Student: The target is a DUF2493 domain-containing protein from Hyphomicrobiales: MRVLVCGGREYANRKRLRSALSDMHKEAPISVVIAGGAPGADRLAEEWARHYGVPAIRMEANWTRYGKKAGPIRNQWMIDLCSPEVVVAFPGGFGTTDMIRRARSANIKVIEVDGWRS

The starting design is a 71-residue minibinder: MSKEFKELLLKIFKKLKKIVGEEDPEDLPGIYYYDPKVGGGLFPLKDEEAFKKELEKYSDAKEVIFIFKKN

Computed backbone of the complex, before any changes:
Amino acid sequence: MRVLVCGGREYANRKRLRSALSDMHKEAPISVVIAGGAPGADRLAEEWARHYGVPAIRMEANWTRYGKKAGPIRNQWMIDLCSPEVVVAFPGGFGTTDMIRRARSANIKVIEVDGWRS
Amino acid sequence: MSKEFKELLLKIFKKLKKIVGEEDPEDLPGIYYYDPKVGGGLFPLKDEEAFKKELEKYSDAKEVIFIFKKN
């Protein structure tokens, strides 16, 4: 199962993120973790992947070329290029909301950890 | 590196190259990878054969970073 992880740059709940991914991995083996390389949730997901020997793909934004649009463009690249089968979203801001919207528009299952945020 | 992971990376490379096009060789996207045993590297990879050759060279890599860097 190809899993895309997103969430806030300040998301620091390592224990919650590890439990969520580990539970998913036990139910259906995760074959690759896809993330944007931002601080917070993205980095914790890479840490989880290293600990469990699961491959990871970091798709970094090209800030130099795209400026303020780089994040959303990179989010779309992750969908179009990495073909995630599920998105696991941890609490976050605009970047996480953008990722969720794009995943849903592409008919990709989104699992929001800790429920809705309004 | 598993066969499935290599095939995924090759598929990503093909699509990314198509997105950025071939009109400006100096802006060709690069693929950065990190392998703690041999260190990390950046190579502006011009085609699929060059990419496959790099993947064989770093067969133990588990983390791959797709970023853009102009040489």
């Amino acid at each position: 199962m190809r899993v895309l992880v997103c969430g806030g740059r300040e998301y620091a709940n390592r224990k919650r993120l590890r439990s969520a991914l580990s539970d998913m991995h036990k139910e259906a083996p995760i074959s690759v973790v896809i993330a944007g390389g931002a601080p917070g949730a993205d980095r914790l997901a890479e840490e989880w992947a290293r600990h469990y020997g699961v491959p990871a793909i970091r798709m970094e934004a090209n800030w130099t070329r795209y400026g303020k649009k780089a994040g959303p463009i990179r989010n779309q690249w992750m969908i179009d290029l990495c073909s995630p089968e599920v998105v696991v979203a941890f609490p976050g801001g605009f970047g996480t909301t953008d990722m969720i919207r794009r995943a849903r528009s592409a008919n990709i299952k989104v699992i929001e950890v800790d429920g809705w945020r309004s | 590196m598993s066969k499935e992971f290599k095939e995924l990376l090759l598929k990503i490379f093909k699509k990314l190259k198509k997105i950025v096009g071939e009109e400006d060789p100096e802006d060709l996207p690069g693929i950065y990878y990190y392998d703690p045993k041999v260190g990390g590297g950046l190579f502006p990879l011009k085609d699929e054969e060059a990419f496959k050759k790099e993947l064989e060279k770093y067969s133990d890599a588990k983390e791959v970073i797709f970023i853009f860097k102009k040489n």

How does it sit on the target?

Tutor: Every structure and outcome here is computed, and none is measured. The binder's third strand pairs with a target strand, using backbone hydrogen bonds from K62, V64 and F66 to target A56, R58 and E60. Its first helix lays hydrophobic side chains over target P55, I57, L81 and C82. Binder F68 rests against target N62 and W77, while E63 and D27 form salt bridges with target R50 and R65, respectively.

Student: Would the binder's L16->V variant bind more weakly than the starting design, or more strongly?

Tutor: Probably neither; the predictions are roughly equal. Leucine and valine both reach target L81 from the first helix, so the shorter hydrophobic side chain seems sufficient. The start remains the parent, the best design so far, on which the next round builds.

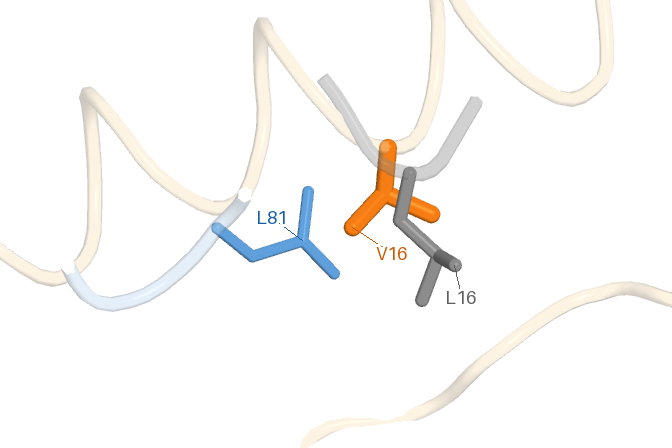
L16->V beside target L81, with the old side chain gray, the new one orange and the target blue. Only one of the repeated predictions is pictured each time, with dashes for its possible hydrogen bonds; only those that persist from model to model count as bonds in the text.

Student: Does Y33->F with K62->L raise, lower or preserve binding?

Tutor: It raises predicted binding, and both mutations carry forward. Binder position 33, in the first strand, has no lasting target contact either way. L62 keeps the backbone bond to target A56 and adds contact with G53, while binder E23 engages target R65 and Y66. Neither mutation can be credited alone.

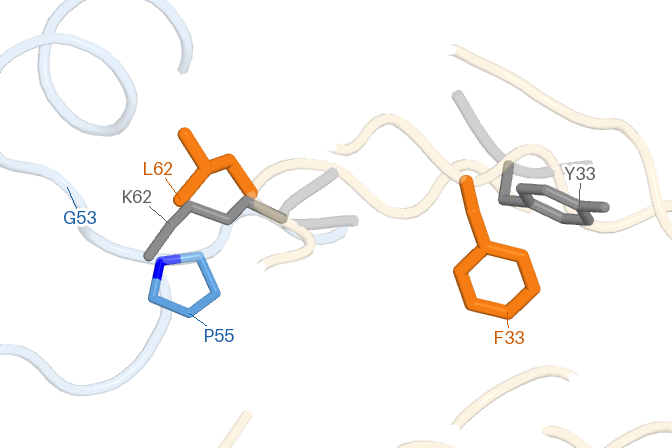
K62->L and Y33->F, with target G53 and P55.

Student: Where does a variant with L8->S, E63->K and F68->V stand relative to the parent?

Tutor: Behind it in the predictions. S8 loses target C82, K63 gives up the salt bridge to target R50, and V68 keeps target N62 and W77 but loses E60. Both reduced hydrophobic coverage and the charge reversal could contribute.

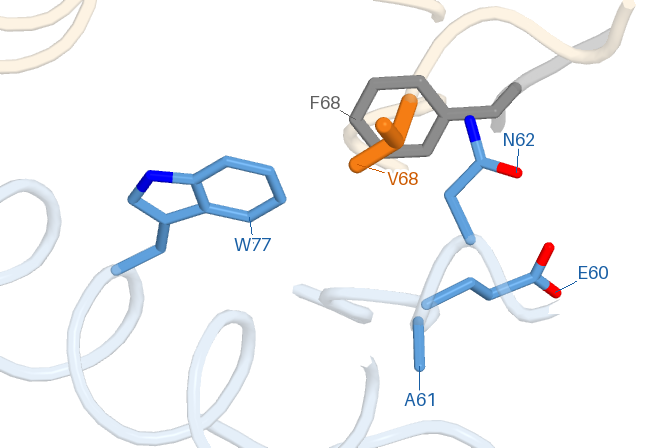
F68->V, with target E60, A61, N62 and W77.

Student: Would I12->G bind more weakly or more strongly?

Tutor: More weakly, the model suggests. I12 reaches from the first helix to target L81 and C82, whereas glycine only grazes L81. Removing the side chain probably uncovers that hydrophobic patch, and glycine may also loosen the helix.

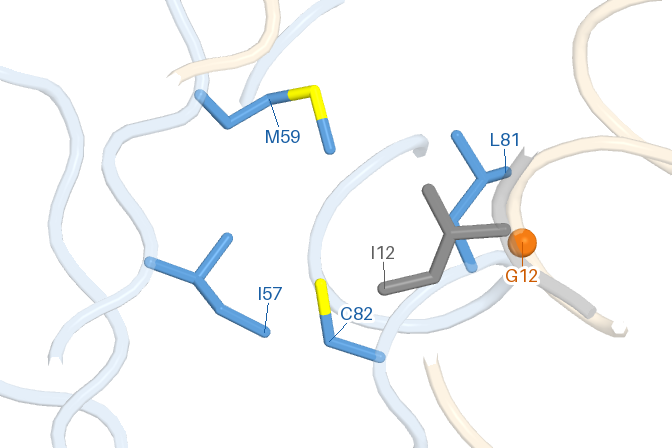
I12->G, with target I57, M59, L81 and C82.

Student: Does I67->L raise, lower or preserve binding?

Tutor: It preserves predicted binding, so the parent stays. Leucine at this third-strand position lies more fully against target E60 than isoleucine does, but extra hydrophobic contact with a charged residue seems to offer little.

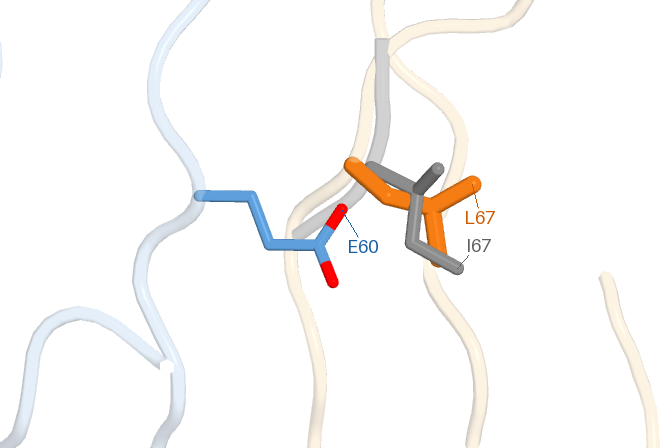
I67->L beside target E60.

Student: Where do I12->V, E23->D and E63->D together leave the design?

Tutor: Behind the parent, as modelled. V12 still meets target L81 and C82, and D63 still pairs with target R50. In the first helix, however, D23 loses target R65 and Y66, and binder D24 also loses its bridge to that arginine. Aspartate may be too short there, although the other mutations could share the cost.

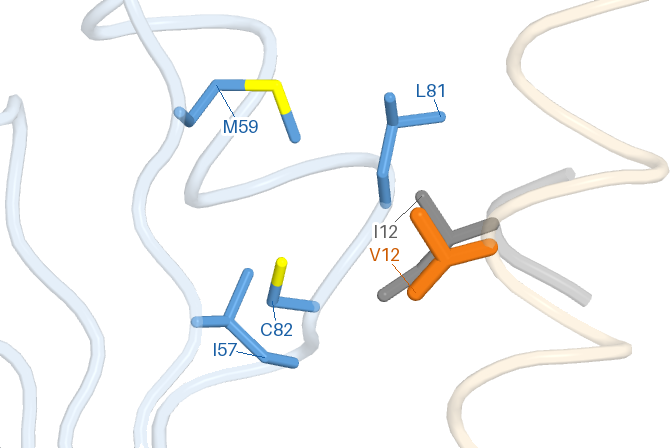
I12->V, with target I57, M59, L81 and C82.

Student: Would L62->K with F66->E weaken binding or strengthen it?

Tutor: Weaker binding is predicted, in a different pose. Both positions lose their target contacts, backbone bonds included. The F66 ring normally covers target I57 and M59, a hydrophobic surface that probably suits a carboxylate poorly, but this round doesn't isolate that effect.

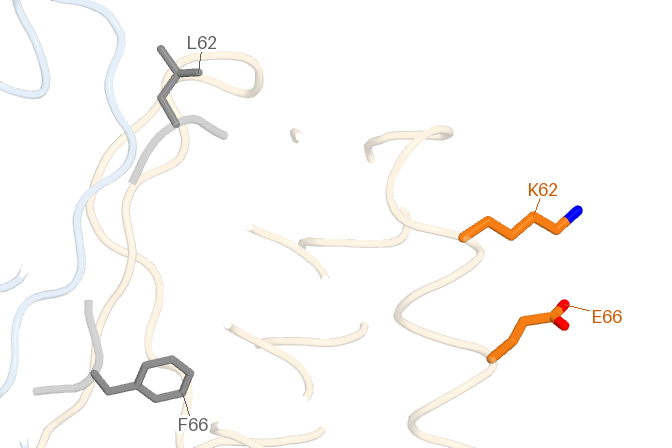
F66->E and L62->K, with the old binder overlaid on the new pose.

Student: Where does I65->V stand against the parent?

Tutor: Level with it in predicted binding, so it isn't kept. Both side chains lie against target R58 and E60. Both are also beta-branched and suit a strand, which may explain the tolerance.

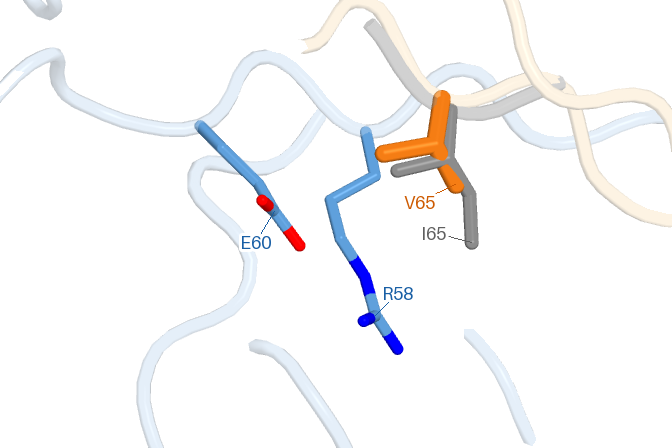
I65->V, with target R58 and E60.

Student: Would K70->R bind more weakly or more strongly?

Tutor: Probably neither, according to the model, and K70 stays. Either side chain keeps a positive charge in this binder loop, and either residue only brushes target T64.

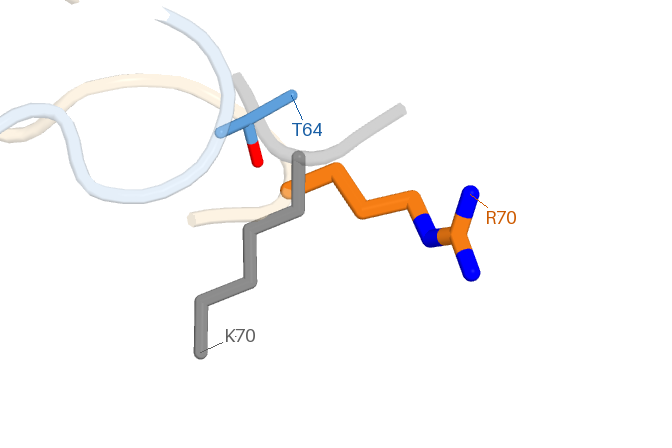
K70->R beside target T64.

Student: Does N71->Q raise, lower or preserve binding?

Tutor: It is expected to preserve it, leaving the parent unchanged. The binder's terminal asparagine touches target T64, while glutamine finds no stable partner. That contact appears dispensable in this parent.

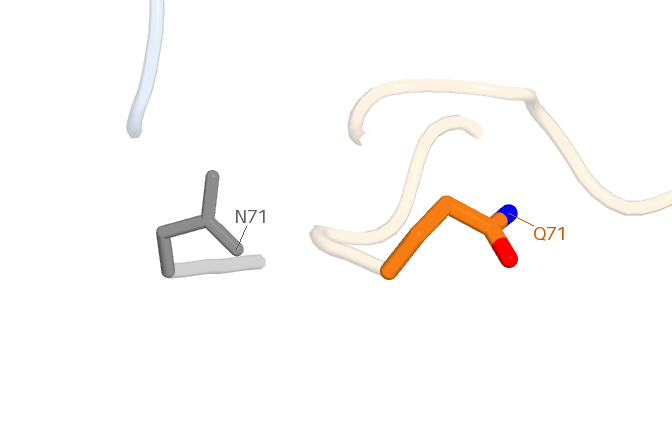
N71->Q, with the old binder superimposed on the new pose.

Student: How does F66->Y compare with the parent?

Tutor: It falls behind in the predictions. The tyrosine contacts and hydrogen-bonds to target R58, but gives up the phenylalanine's hold on target I57 and M59. The pose shifts, and binder I65 takes over backbone pairing with target A56 and R58. The added hydroxyl may fit poorly in the ring's hydrophobic site.

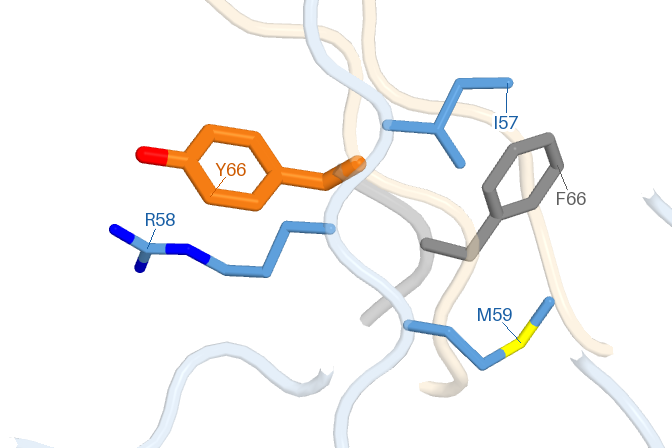
F66->Y, with target I57, R58 and M59.

Student: Would I31->V make binding weaker or stronger?

Tutor: Stronger, the model predicts, and this becomes the parent. Neither residue makes lasting target contact from the first strand. Elsewhere, L62 gains contact with target P55, and I67 with target E60. A subtle adjustment of the binder's fold is possible, but the contacts give no direct explanation.

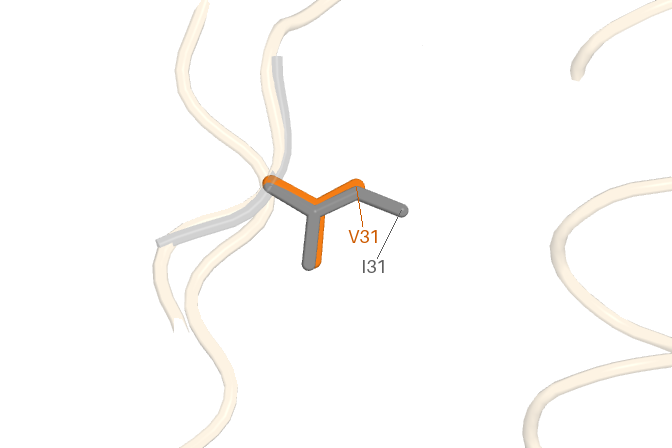
I31->V, with no target residue near enough to draw.

Student: Does I65->E raise, lower or preserve binding?

Tutor: It lowers predicted binding. Glutamate loses the contacts with target R58 and E60, and the pose shifts, separating binder V20 from target W77 and breaking the bridge from E23 to target R65. One might expect pairing with target R58, but repulsion from E60 or a poorer strand preference may prevail.

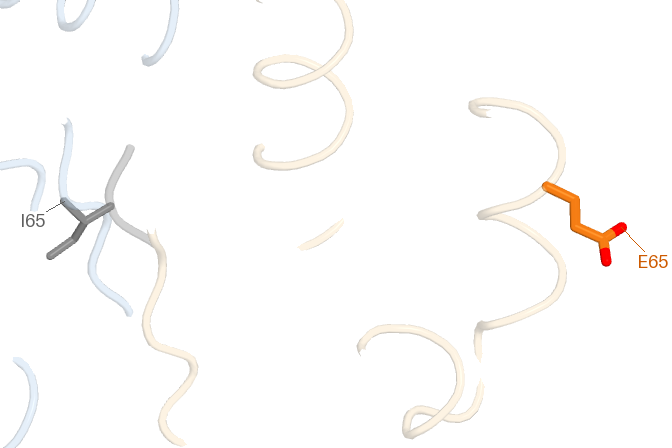
I65->E, with the old binder laid over the new pose.

Student: Where does the combination of L62->E, F66->E and F68->K stand?

Tutor: Behind the parent, as computed. All three positions disengage as the pose shifts, and E63 loses its bridge to target R50. Charged side chains are probably poor replacements for hydrophobic ones against target P55, I57, M59 and W77, though their separate costs are unknown.

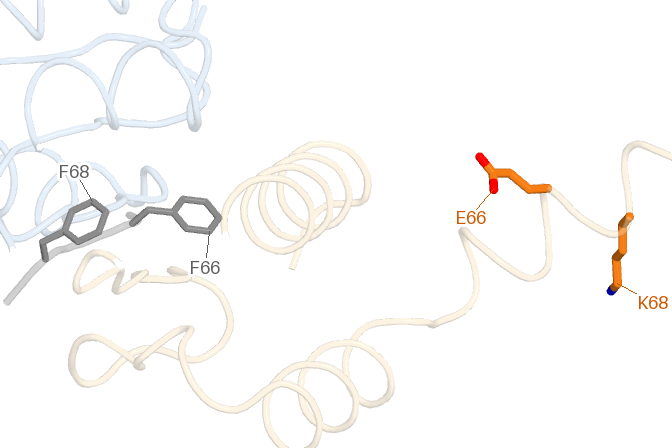
F66->E and F68->K, with the old binder overlaid on the new pose.

Student: Would G30->L bind more weakly or more strongly?

Tutor: More strongly, by prediction, so it carries forward. Binder position 30 has no persistent target contact before or after, and L9 even loses target I57, so the contacts don't explain the gain. Replacing a flexible glycine might steady the first strand.

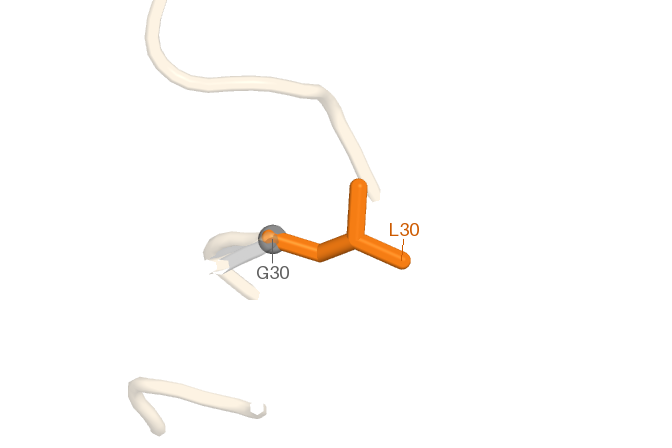
G30->L, with no target residue close enough to show.

Student: Do L45->F, L62->K and I67->L together raise, lower or preserve binding?

Tutor: They raise predicted binding greatly, and all three enter the parent. F45 sits in a loop and, like the leucine, has no regular target partner. K62 keeps the backbone bond to target A56 and trades contact with P55 for a hydrogen bond to the backbone of target G53. L67 settles against target E60.

In the helix, L9, L16 and E23 pick up target I57, W77 and Y66, respectively, while K15 loses its bond to target D80. I67->L alone is neutral in an earlier parent, and no single mutation can claim this gain.

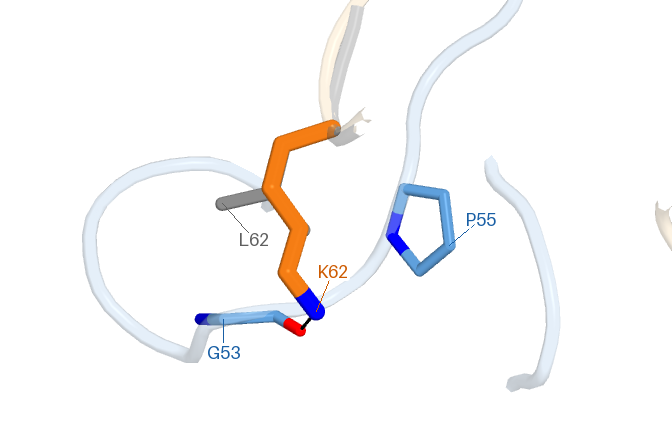
L62->K, with target G53 and P55.

Student: Where does E63->Y stand relative to this parent?

Tutor: Behind it in modelled binding. Tyrosine hydrogen-bonds to target E46 and R58 and touches A56, but forfeits the salt bridge to target R50. That charge pair seems to be worth more than the new contacts.

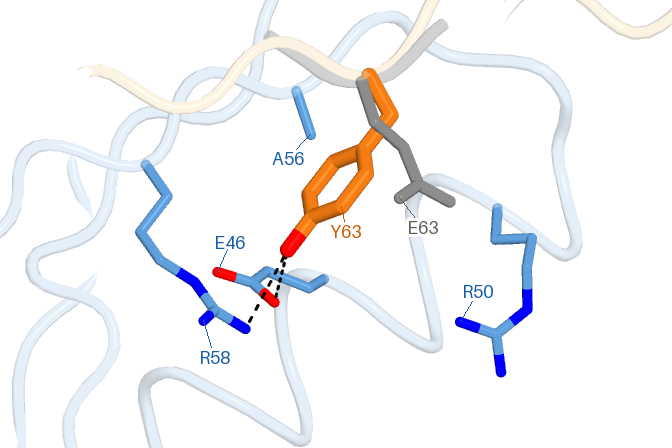
E63->Y, with target E46, R50, A56 and R58.

Student: Would F66->W bind more weakly or more strongly?

Tutor: Weaker binding is expected. Tryptophan retains the backbone bonds to target R58 and E60 and still meets M59, but no longer covers target I57. The larger ring probably cannot sit as phenylalanine does.

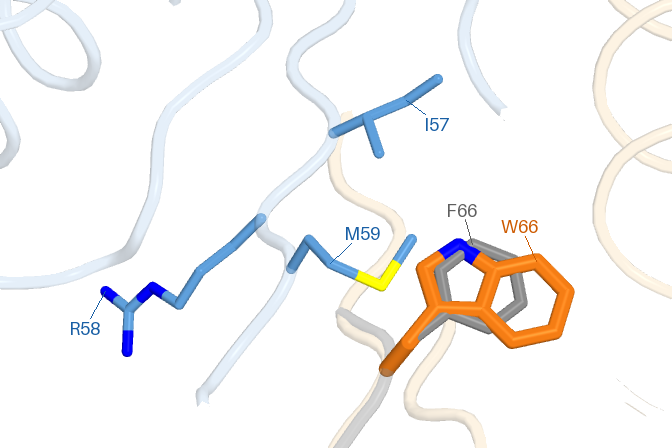
F66->W, with target I57, R58 and M59.

Student: Does K70->A raise, lower or preserve binding?

Tutor: It lowers computed binding. Alanine keeps the backbone hydrogen bond to target T64 and even nestles against that residue, so the contacts don't account for the loss. Since arginine is tolerated in an earlier parent, length or positive charge may matter.

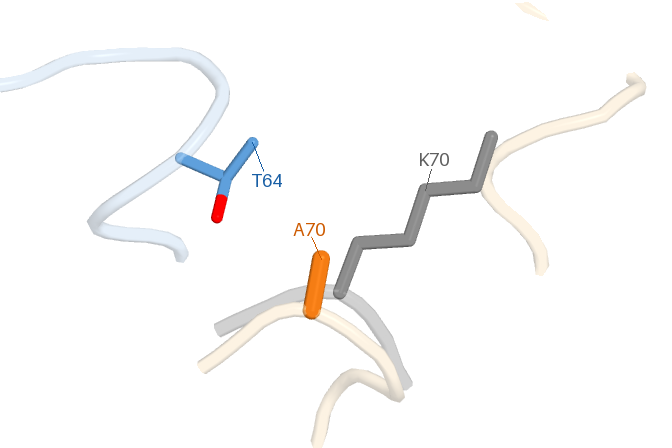
K70->A beside target T64.

Student: Which design is best overall?

Tutor: The one carrying G30->L, I31->V, Y33->F, L45->F and I67->L, with position 62 back at its original lysine. It is predicted to bind far better than the start, with a confidently modelled interface.

Its sequence is: MSKEFKELLLKIFKKLKKIVGEEDPEDLPLVYFYDPKVGGGLFPFKDEEAFKKELEKYSDAKEVIFLFKKN

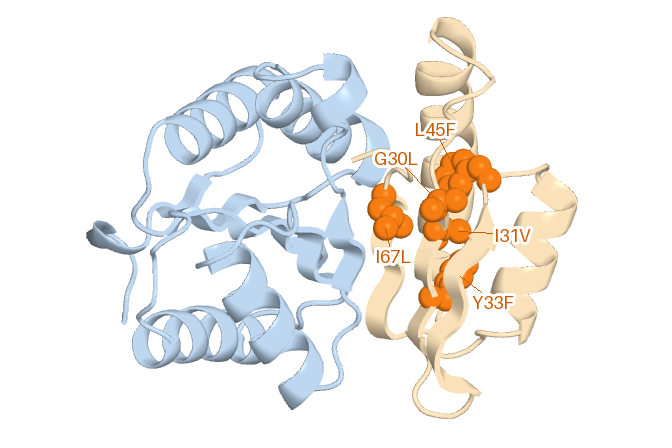
The final complex, with the target pale blue, the binder pale orange and side chains that differ from the start as orange spheres.

Student: What does this target want from a binder?

Tutor: The predictions favor a binder strand paired with the backbone of target A56, R58 and E60. On it, they prefer phenylalanine at 66 to cover target I57 and M59, a branched hydrophobic residue at 65, and an acidic residue at 63 for target R50. Just beyond the strand, the best design keeps F68 against target W77.

They also favor a helix with a hydrophobic face, including I12 over target L81 and C82, with glutamate at 23 reaching target R65 and Y66. Leucine at binder position 30 and valine at 31 help without steady target contact, and a long, basic side chain appears preferable at 70.

They argue against glycine at 12, tyrosine at 63, glutamate at 65 and alanine at 70. Combinations that put charge on the binder's aromatic positions also fare worse, and at 66 even tyrosine and tryptophan fall short of phenylalanine.